Antibody Recognition of a Tyrosine-Rich Surface on an Ig-like Domain

A protein surface without charged side chains offers no salt bridges, so a binder must rely on close packing and well-placed hydrogen bonds. The site considered here, on an Ig-like domain-containing protein from Adineta steineri, poses this problem with its mixture of tyrosines, aliphatic residues and small polar groups. All structures and effects on binding described below come from computational prediction, not from experiment.

Target sequence: MNDVTRLATAGSGLTSDYSLFSTGTWVRFSGAGGTQIITSSPGLYHCTAQYSGWYSGSLPSSGETVNGTVCYTYSASSCYYANIISVTNCGSFYVYDLVNPSMSYMRYCTV

Starting antibody Fv: VH: QVQLQESGPGLVAPSQSLSITCTVSGFSLTDYDVNWVRQPPGKGLEWLGMIRHEGDTNYNSALKSRLSISKDNSKSQVFLKMNSLHTDDTARYYCARTGSFLRLYWGQGTTLTVSS VL: DIVLTQSPASLSASVGETVTITCRASGNLNRNLAWYQQKQGKSPQLLVYYAFLLADGVPSRFSGSGSGTQYSLKINSLQPDDFGSYYCQHQINFLLTFGGGTKLEIK

A model of the two together, with the target as the first chain:
Amino acid sequence: MNDVTRLATAGSGLTSDYSLFSTGTWVRFSGAGGTQIITSSPGLYHCTAQYSGWYSGSLPSSGETVNGTVCYTYSASSCYYANIISVTNCGSFYVYDLVNPSMSYMRYCTV
Amino acid sequence: QVQLQESGPGLVAPSQSLSITCTVSGFSLTDYDVNWVRQPPGKGLEWLGMIRHEGDTNYNSALKSRLSISKDNSKSQVFLKMNSLHTDDTARYYCARTGSFLRLYWGQGTTLTVSS
Amino acid sequence: DIVLTQSPASLSASVGETVTITCRASGNLNRNLAWYQQKQGKSPQLLVYYAFLLADGVPSRFSGSGSGTQYSLKINSLQPDDFGSYYCQHQINFLLTFGGGTKLEIK
């Protein structure tokens, strides 16, 4: 995927990942749209969404796969909403087994 | 420590209105959403509605015409109002705060009896 | 509107048995399903959230599973303290739904 509207530096919007992903279909982020899911909260109203999704889990070592939590910022909490994803380190890039977030206007944010 | 405490009239006549107060401590109403849930005697849990941290409300569609939820952030109080009471509205009424992963933190509940 | 259908509505079992309670949804929950235990006269207590994560202090003999529209709560080796009512719960877009409940009784 290469989508600059997913960047954590992108502003607010109404884009949603609610129905975009299928479990078992691994995703790579690349190009100007960023290369990984951001690992700290960018705050509300980023990545052209309302609830900015960020990866709070441990990152895997090269060749390993881990399960980790994606948090979504809401109100004063950086992790009010959450879901679990799988992450594989392919050496020079990460691939993600993404799930659909729990509600509209939640989006995985990239850097 | 998160606490929620419901208080209400206990007994109300049919056709009148209900007002129940949820007093919270250990968190701010500007930070968290609060739900109302009821349970008739011997029956299951029924969600009534919620008030969000910014003040917006959502209601159970079956009851929406009779329900109003409001709050006073400075007093740490959430209010449930219900009009046109029936005997079927006899239940234990709970307030519950939403937390991470959509978990609920419950109060003890308060019993309302609707009887003439 | 999501509808949650629990089965069975009531269940009798003996101490030491293993039981499974199911919750079916009218649409995909994306694992945003919680299980609550309620003992008579008490508030509901969280057992499982996100379909399979145990709440703090919940014994490992409780387990949740499922995805999509079908979810289960399994209780291994029933203890006397496990008898009561069980509810599944879902939230989407600031709307909450409870299942109809399952009453677990001692045989």

Numbering is sequential along each chain. Antibody residues are labelled heavy or light, and unlabelled residues belong to the target. Initially, the heavy chain meets the loop residues Y74 and S75 and the strand running from Y80, while the light chain reaches N83, I84, S102 and M103. Each variant is built on, and compared with, the best design so far, called the incumbent.

1. With heavy S100D, in CDR-H3, predicted affinity increases. The serine only grazes target C79 and Y80, whereas aspartate packs against S77 and C79 and hydrogen-bonds to S77 and the C79 backbone. Nearby, heavy D31 and F101 gain backbone bonds to A76 and C79, although some contacts with S75 and Y80 lapse. The short carboxylate probably anchors the target loop by accepting hydrogen bonds. This variant becomes the incumbent.

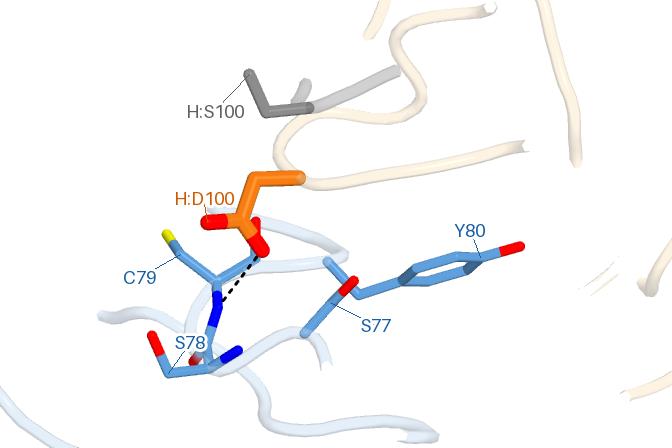
Heavy S100D beside target S77, S78, C79 and Y80, with the old side chain gray, the new one orange and target residues blue. Throughout, dashed lines are the polar contacts of just the one model drawn; the discussion ignores those that don't recur across predictions.

2. Heavy D31G with heavy L102I is predicted to be neutral. In CDR-H1, glycine loses packing on target A76 but keeps the backbone bonds to S75 and A76. In CDR-H3, isoleucine reproduces leucine's backbone bond to Y80 and its packing on Y80 and Y81. Preserving these main-chain contacts may explain the tolerance. The incumbent stays.

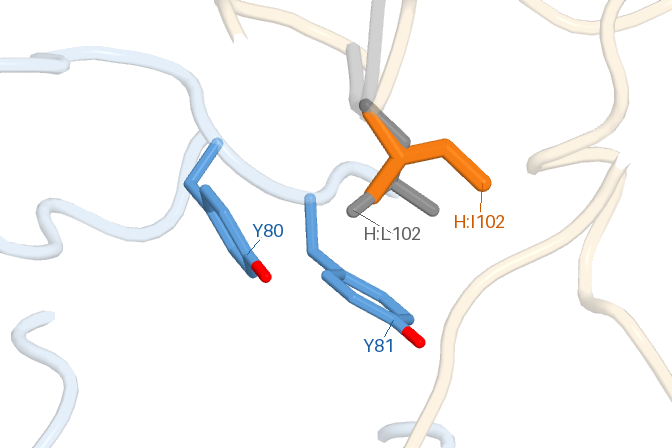
Heavy L102I with target Y80 and Y81.

3. Heavy D33F with light R31N is predicted to impair binding severely. Phenylalanine packs on target Y74 and Y80 but cannot make the aspartate's hydrogen bond to Y74. Heavy R52 also loses its bond to Y74, and CDR-H1 loses contacts with A76. Light position 31 has no steady contact before or after, so disruption around Y74 is the likelier cause. Neither swap is kept.

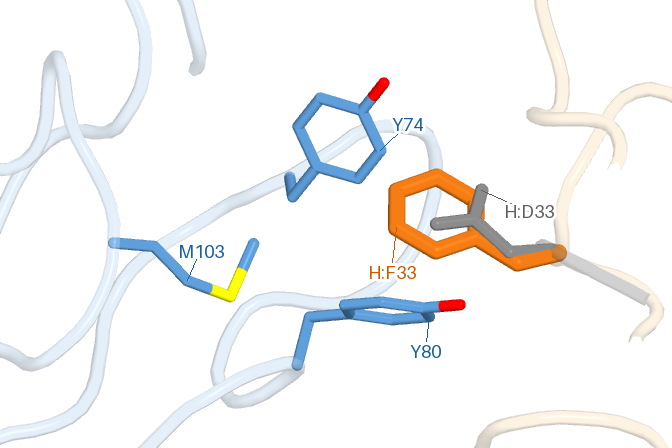
Heavy D33F with target Y74, Y80 and M103, the old binder superimposed on the new pose.

4. The variant carrying heavy H53F and light R31Y is predicted to bind more tightly. In CDR-H2, phenylalanine gives up histidine's hydrogen bond to target Y74 but still packs on Y74 and S75. Light position 31 again lacks a steady contact, while light I92 gains packing on S102. A nonpolar ring may suit heavy position 53, but the contacts do not clearly explain the gain or assign it to either swap. Both enter the incumbent.

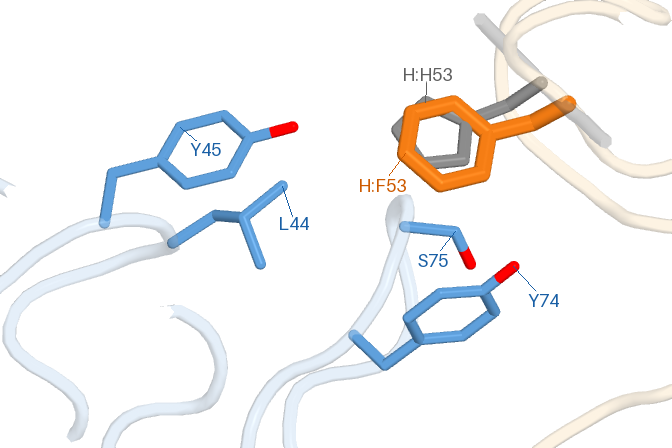
Heavy H53F with target L44, Y45, Y74 and S75.

5. Pairing heavy D31L with heavy R52V is predicted to diminish binding. Leucine retains the aspartate's contacts with target S75 and A76. Valine, however, scarcely reaches Y74, which arginine both packs against and hydrogen-bonds to. That loss plausibly outweighs gains elsewhere, including a bond from heavy E54 to Y45. The pair is discarded.

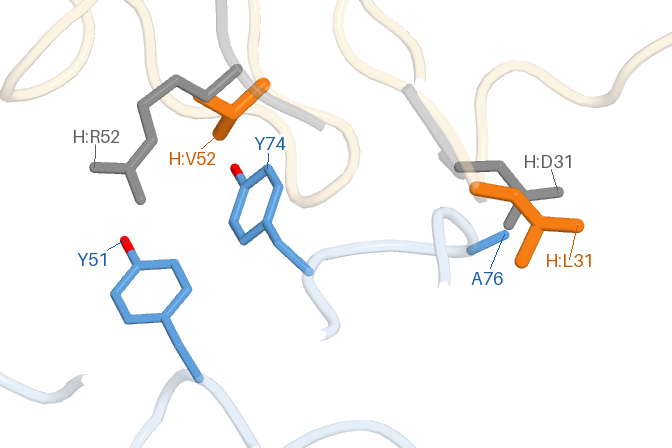
Heavy D31L and R52V with target Y51, Y74 and A76.

6. Heavy R52W, made alone, is predicted to be deleterious. Despite its size, tryptophan makes only marginal contact with target Y74, and light I92 and F94 lose packing on S102 and M103, respectively. This isolates the value of the arginine, whose flexible chain and terminal donors appear to engage Y74 in a way that bulk cannot replace. Heavy R52 is retained.

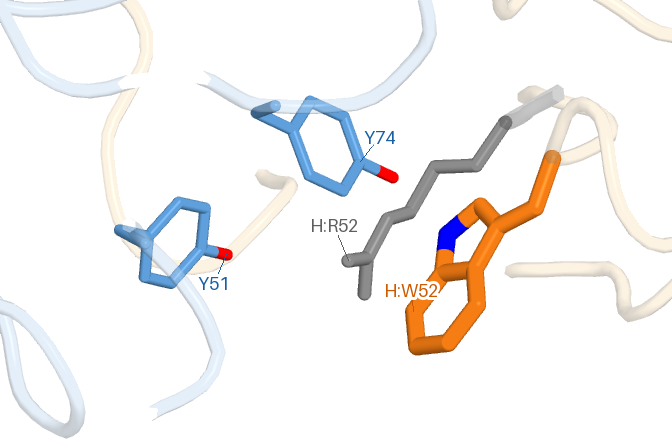
Heavy R52W with target Y51 and Y74.

7. Predicted affinity decreases with heavy D100H and heavy L102M. Histidine still packs on target C79 but loses the hydrogen bond to its backbone. Methionine keeps contact with Y81 and reaches S102 and M103, while giving up leucine's packing and backbone bond at Y80. Heavy D31 and Y32 also release A76. Either swap could loosen the hold on this segment, and neither is carried forward.

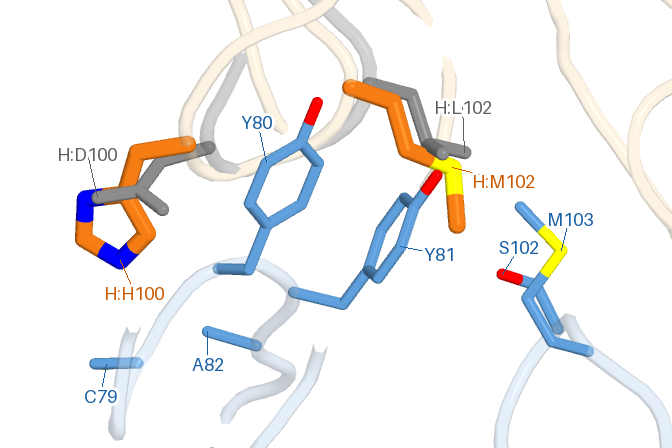
Heavy D100H and L102M with target C79, Y80, Y81, A82, S102 and M103, the old binder superimposed on the new pose.

8. Light Y50F with light Q91E is predicted to boost binding. In CDR-L2, the ring loses its hydroxyl and extends its packing from target A82 and I84 to include T69 and N83. In CDR-L3, glutamate keeps glutamine's hydrogen bond to Y80 and adds packing, while light H90 and I92 settle against Y81. A less polar ring may fit the strands more closely, and a carboxylate is a good partner for a tyrosine hydroxyl, but their contributions cannot be separated. Both swaps join the incumbent.

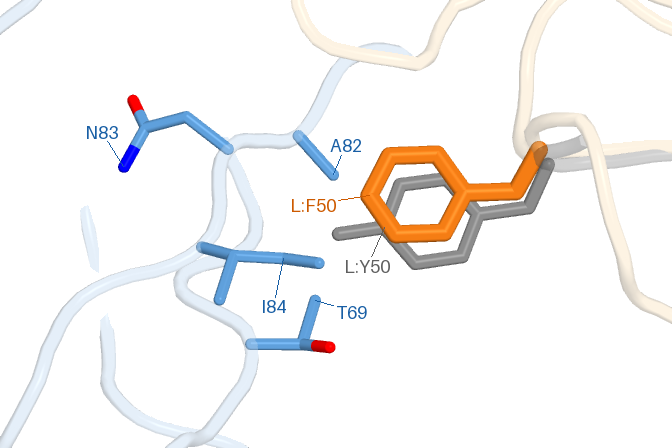
Light Y50F with target T69, A82, N83 and I84.

9. With heavy R52Y and heavy F101L, the antibody is predicted to bind more weakly. Tyrosine, like valine and tryptophan before it, fails to keep arginine's hydrogen bond and packing at target Y74. Leucine preserves the backbone bonds to C79 and Y80 and the packing on C79, but no longer packs on A82. Losing the arginine could account for the result, leaving leucine's own cost uncertain. The incumbent stands.

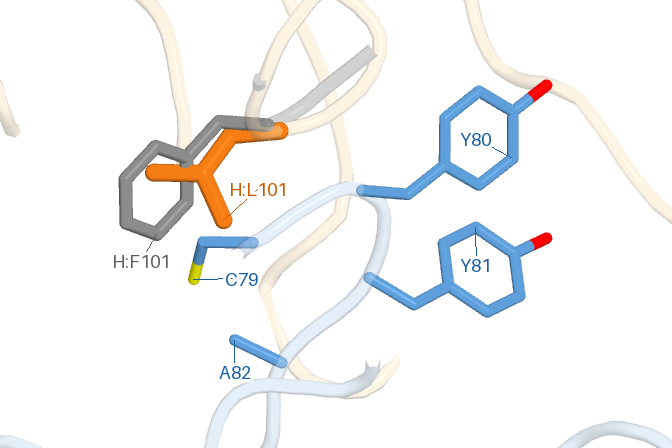
Heavy F101L with target C79, Y80, Y81 and A82.

10. Heavy D100Y with light N32I produces a large decrease in predicted affinity. Tyrosine packs on target S77 and Y80 but forfeits the aspartate's hydrogen bonds to the S78 and C79 backbone. In CDR-L1, isoleucine loses asparagine's bond to the A82 backbone and its packing on Y81. Heavy R52 also loses its bond to Y74. Removing two polar anchors together probably unsettles the wider interface, and the variant is dropped.

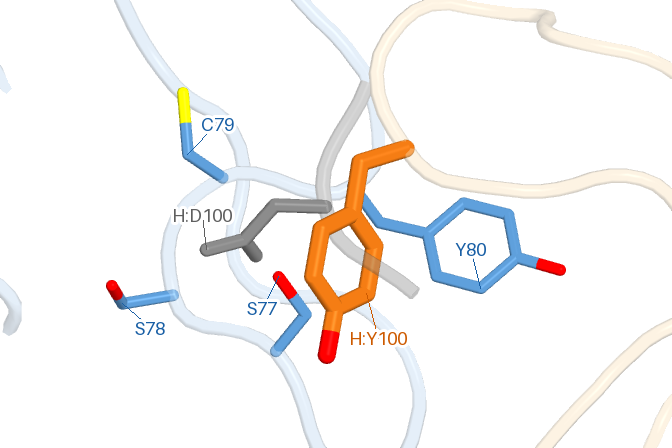
Heavy D100Y with target S77, S78, C79 and Y80.

11. Light F94H leaves predicted affinity essentially unchanged. Histidine maintains the packing on target Y51 and Y74, loses that on M103 and adds a hydrogen bond to Y51. The new polar contact may offset the lost hydrophobic one, suggesting that either ring can serve here. The incumbent keeps phenylalanine.

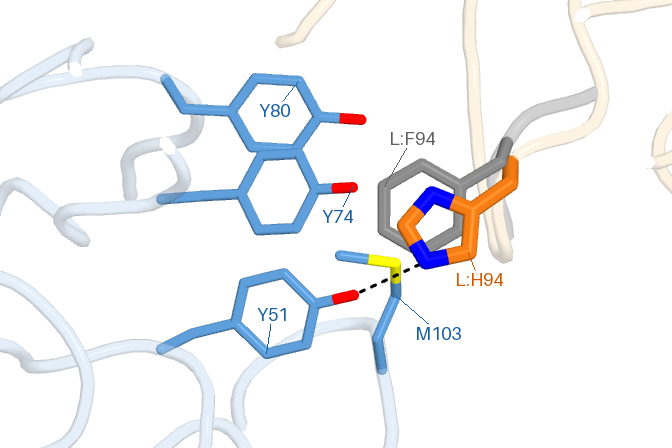
Light F94H with target Y51, Y74, Y80 and M103.

12. Combining heavy F53P and heavy D100E is predicted to impair binding. The incumbent's phenylalanine packs on target L44, Y74 and S75, whereas proline merely brushes the last two. Glutamate retains the charge and the packing on S77 and C79, yet loses both bonds to the target backbone. One extra methylene seems to misplace the carboxylate, although the missing ring may also contribute. Both swaps are set aside.

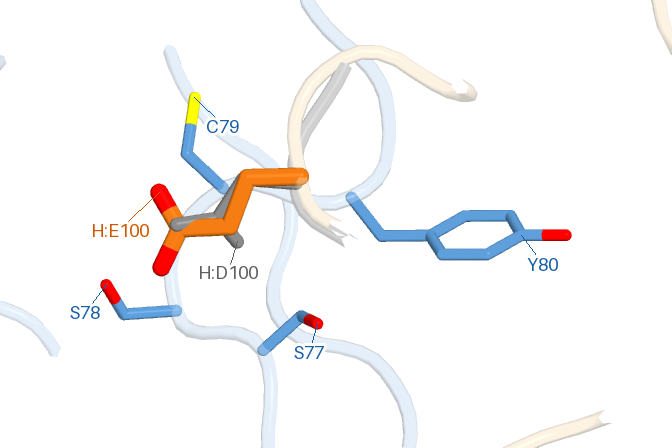
Heavy D100E with target S77, S78, C79 and Y80.

13. Heavy Y32S together with heavy D100K is predicted to be deleterious. Serine lacks the tyrosine's packing on target A76 and only skims S75. Lysine packs on C79 alone, and its ammonium group cannot accept hydrogen bonds from the target backbone. Both changes plausibly weaken the grip on the same loop, so neither can take sole blame. The incumbent is unchanged.

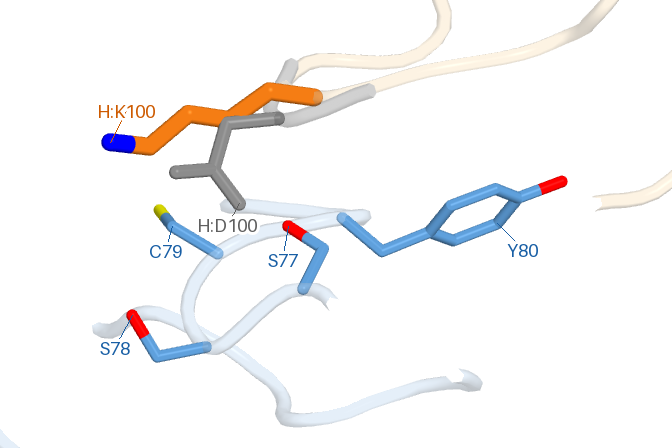
Heavy D100K with target S77, S78, C79 and Y80.

14. Heavy D33Q with light I92L has little effect on predicted affinity. Glutamine still packs on target Y74 but hydrogen-bonds to S75 instead, while heavy E54 gains a bond to Y74. Leucine keeps isoleucine's contact with S102 and loses those with Y81 and M103. Unlike phenylalanine at heavy position 33, glutamine may allow the polar network to rearrange and survive. Neither swap is adopted.

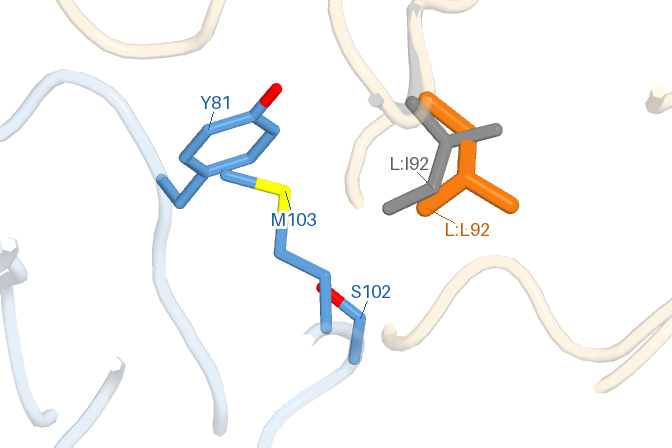
Light I92L with target Y81, S102 and M103.

15. The single swap light N30L is predicted to be neutral. Asparagine's hydrogen bond to target S102 gives way to leucine packing on N83. The two interactions seem to be of similar worth, and the incumbent retains asparagine.

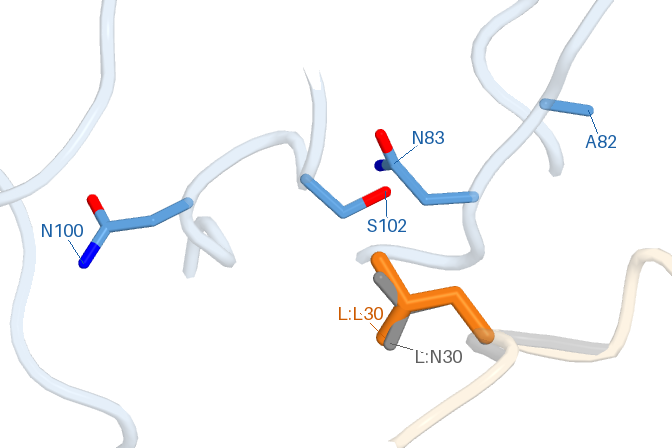
Light N30L with target A82, N83, N100 and S102.

16. Heavy F53Y with heavy G99E is predicted to diminish binding. Tyrosine packs on target Y74 and S75 but loses L44, while glutamate, like glycine, hardly engages the target. The adjacent heavy D100 trades its bond to the S78 backbone for one to S77, and heavy R52 loses packing on Y74. The added hydroxyl may be unwelcome, or glutamate may disturb CDR-H3 beside another acidic residue. Neither swap is kept.

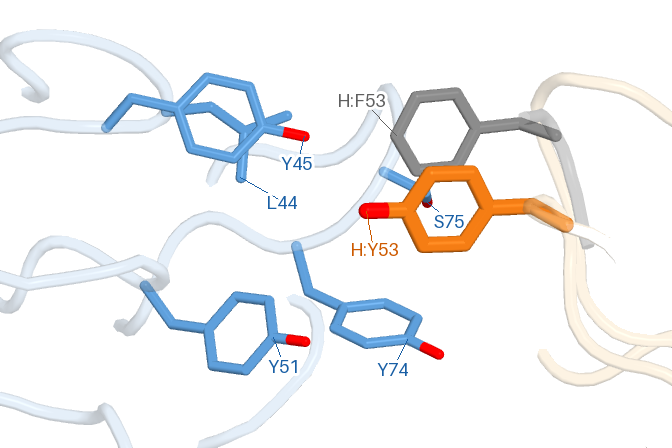
Heavy F53Y with target L44, Y45, Y51, Y74 and S75.

The best design overall is variant 8, which carries heavy H53F and S100D with light R31Y, Y50F and Q91E. It is predicted to bind far more tightly than the starting antibody, and its interface is modelled with confidence. In this model, light Y31 also packs on target I84.

Final sequence: VH: QVQLQESGPGLVAPSQSLSITCTVSGFSLTDYDVNWVRQPPGKGLEWLGMIRFEGDTNYNSALKSRLSISKDNSKSQVFLKMNSLHTDDTARYYCARTGDFLRLYWGQGTTLTVSS VL: DIVLTQSPASLSASVGETVTITCRASGNLNYNLAWYQQKQGKSPQLLVYFAFLLADGVPSRFSGSGSGTQYSLKINSLQPDDFGSYYCQHEINFLLTFGGGTKLEIK

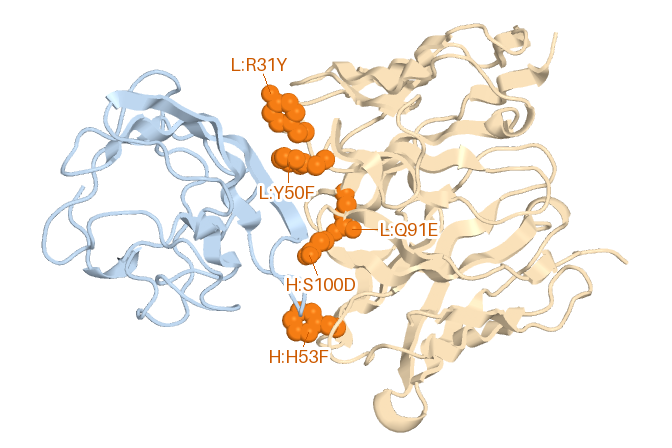
The final complex, with the target pale blue, the binder pale orange and side chains that differ from the start shown as orange spheres.

The predictions favor a binder that hydrogen-bonds to this target's exposed backbone and tyrosines and surrounds those bonds with packing. The best-supported choices are aspartate at heavy 100, facing the S78 and C79 backbone, and arginine at heavy 52, engaging Y74. Heavy F101 and L102 add main-chain bonds along C79 and Y80. With less certainty, since these positions were changed only in pairs, the predictions favor a polar side chain at heavy 33, phenylalanine at heavy 53 and light 50, asparagine at light 32 against the A82 backbone, and glutamate at light 91 against Y80. Heavy 31 and 102 and light 30, 92 and 94 tolerate some substitution. The changes to avoid are those that put a longer or bulkier residue at heavy 100, remove the arginine at heavy 52, or trade the central polar anchors for hydrophobic bulk.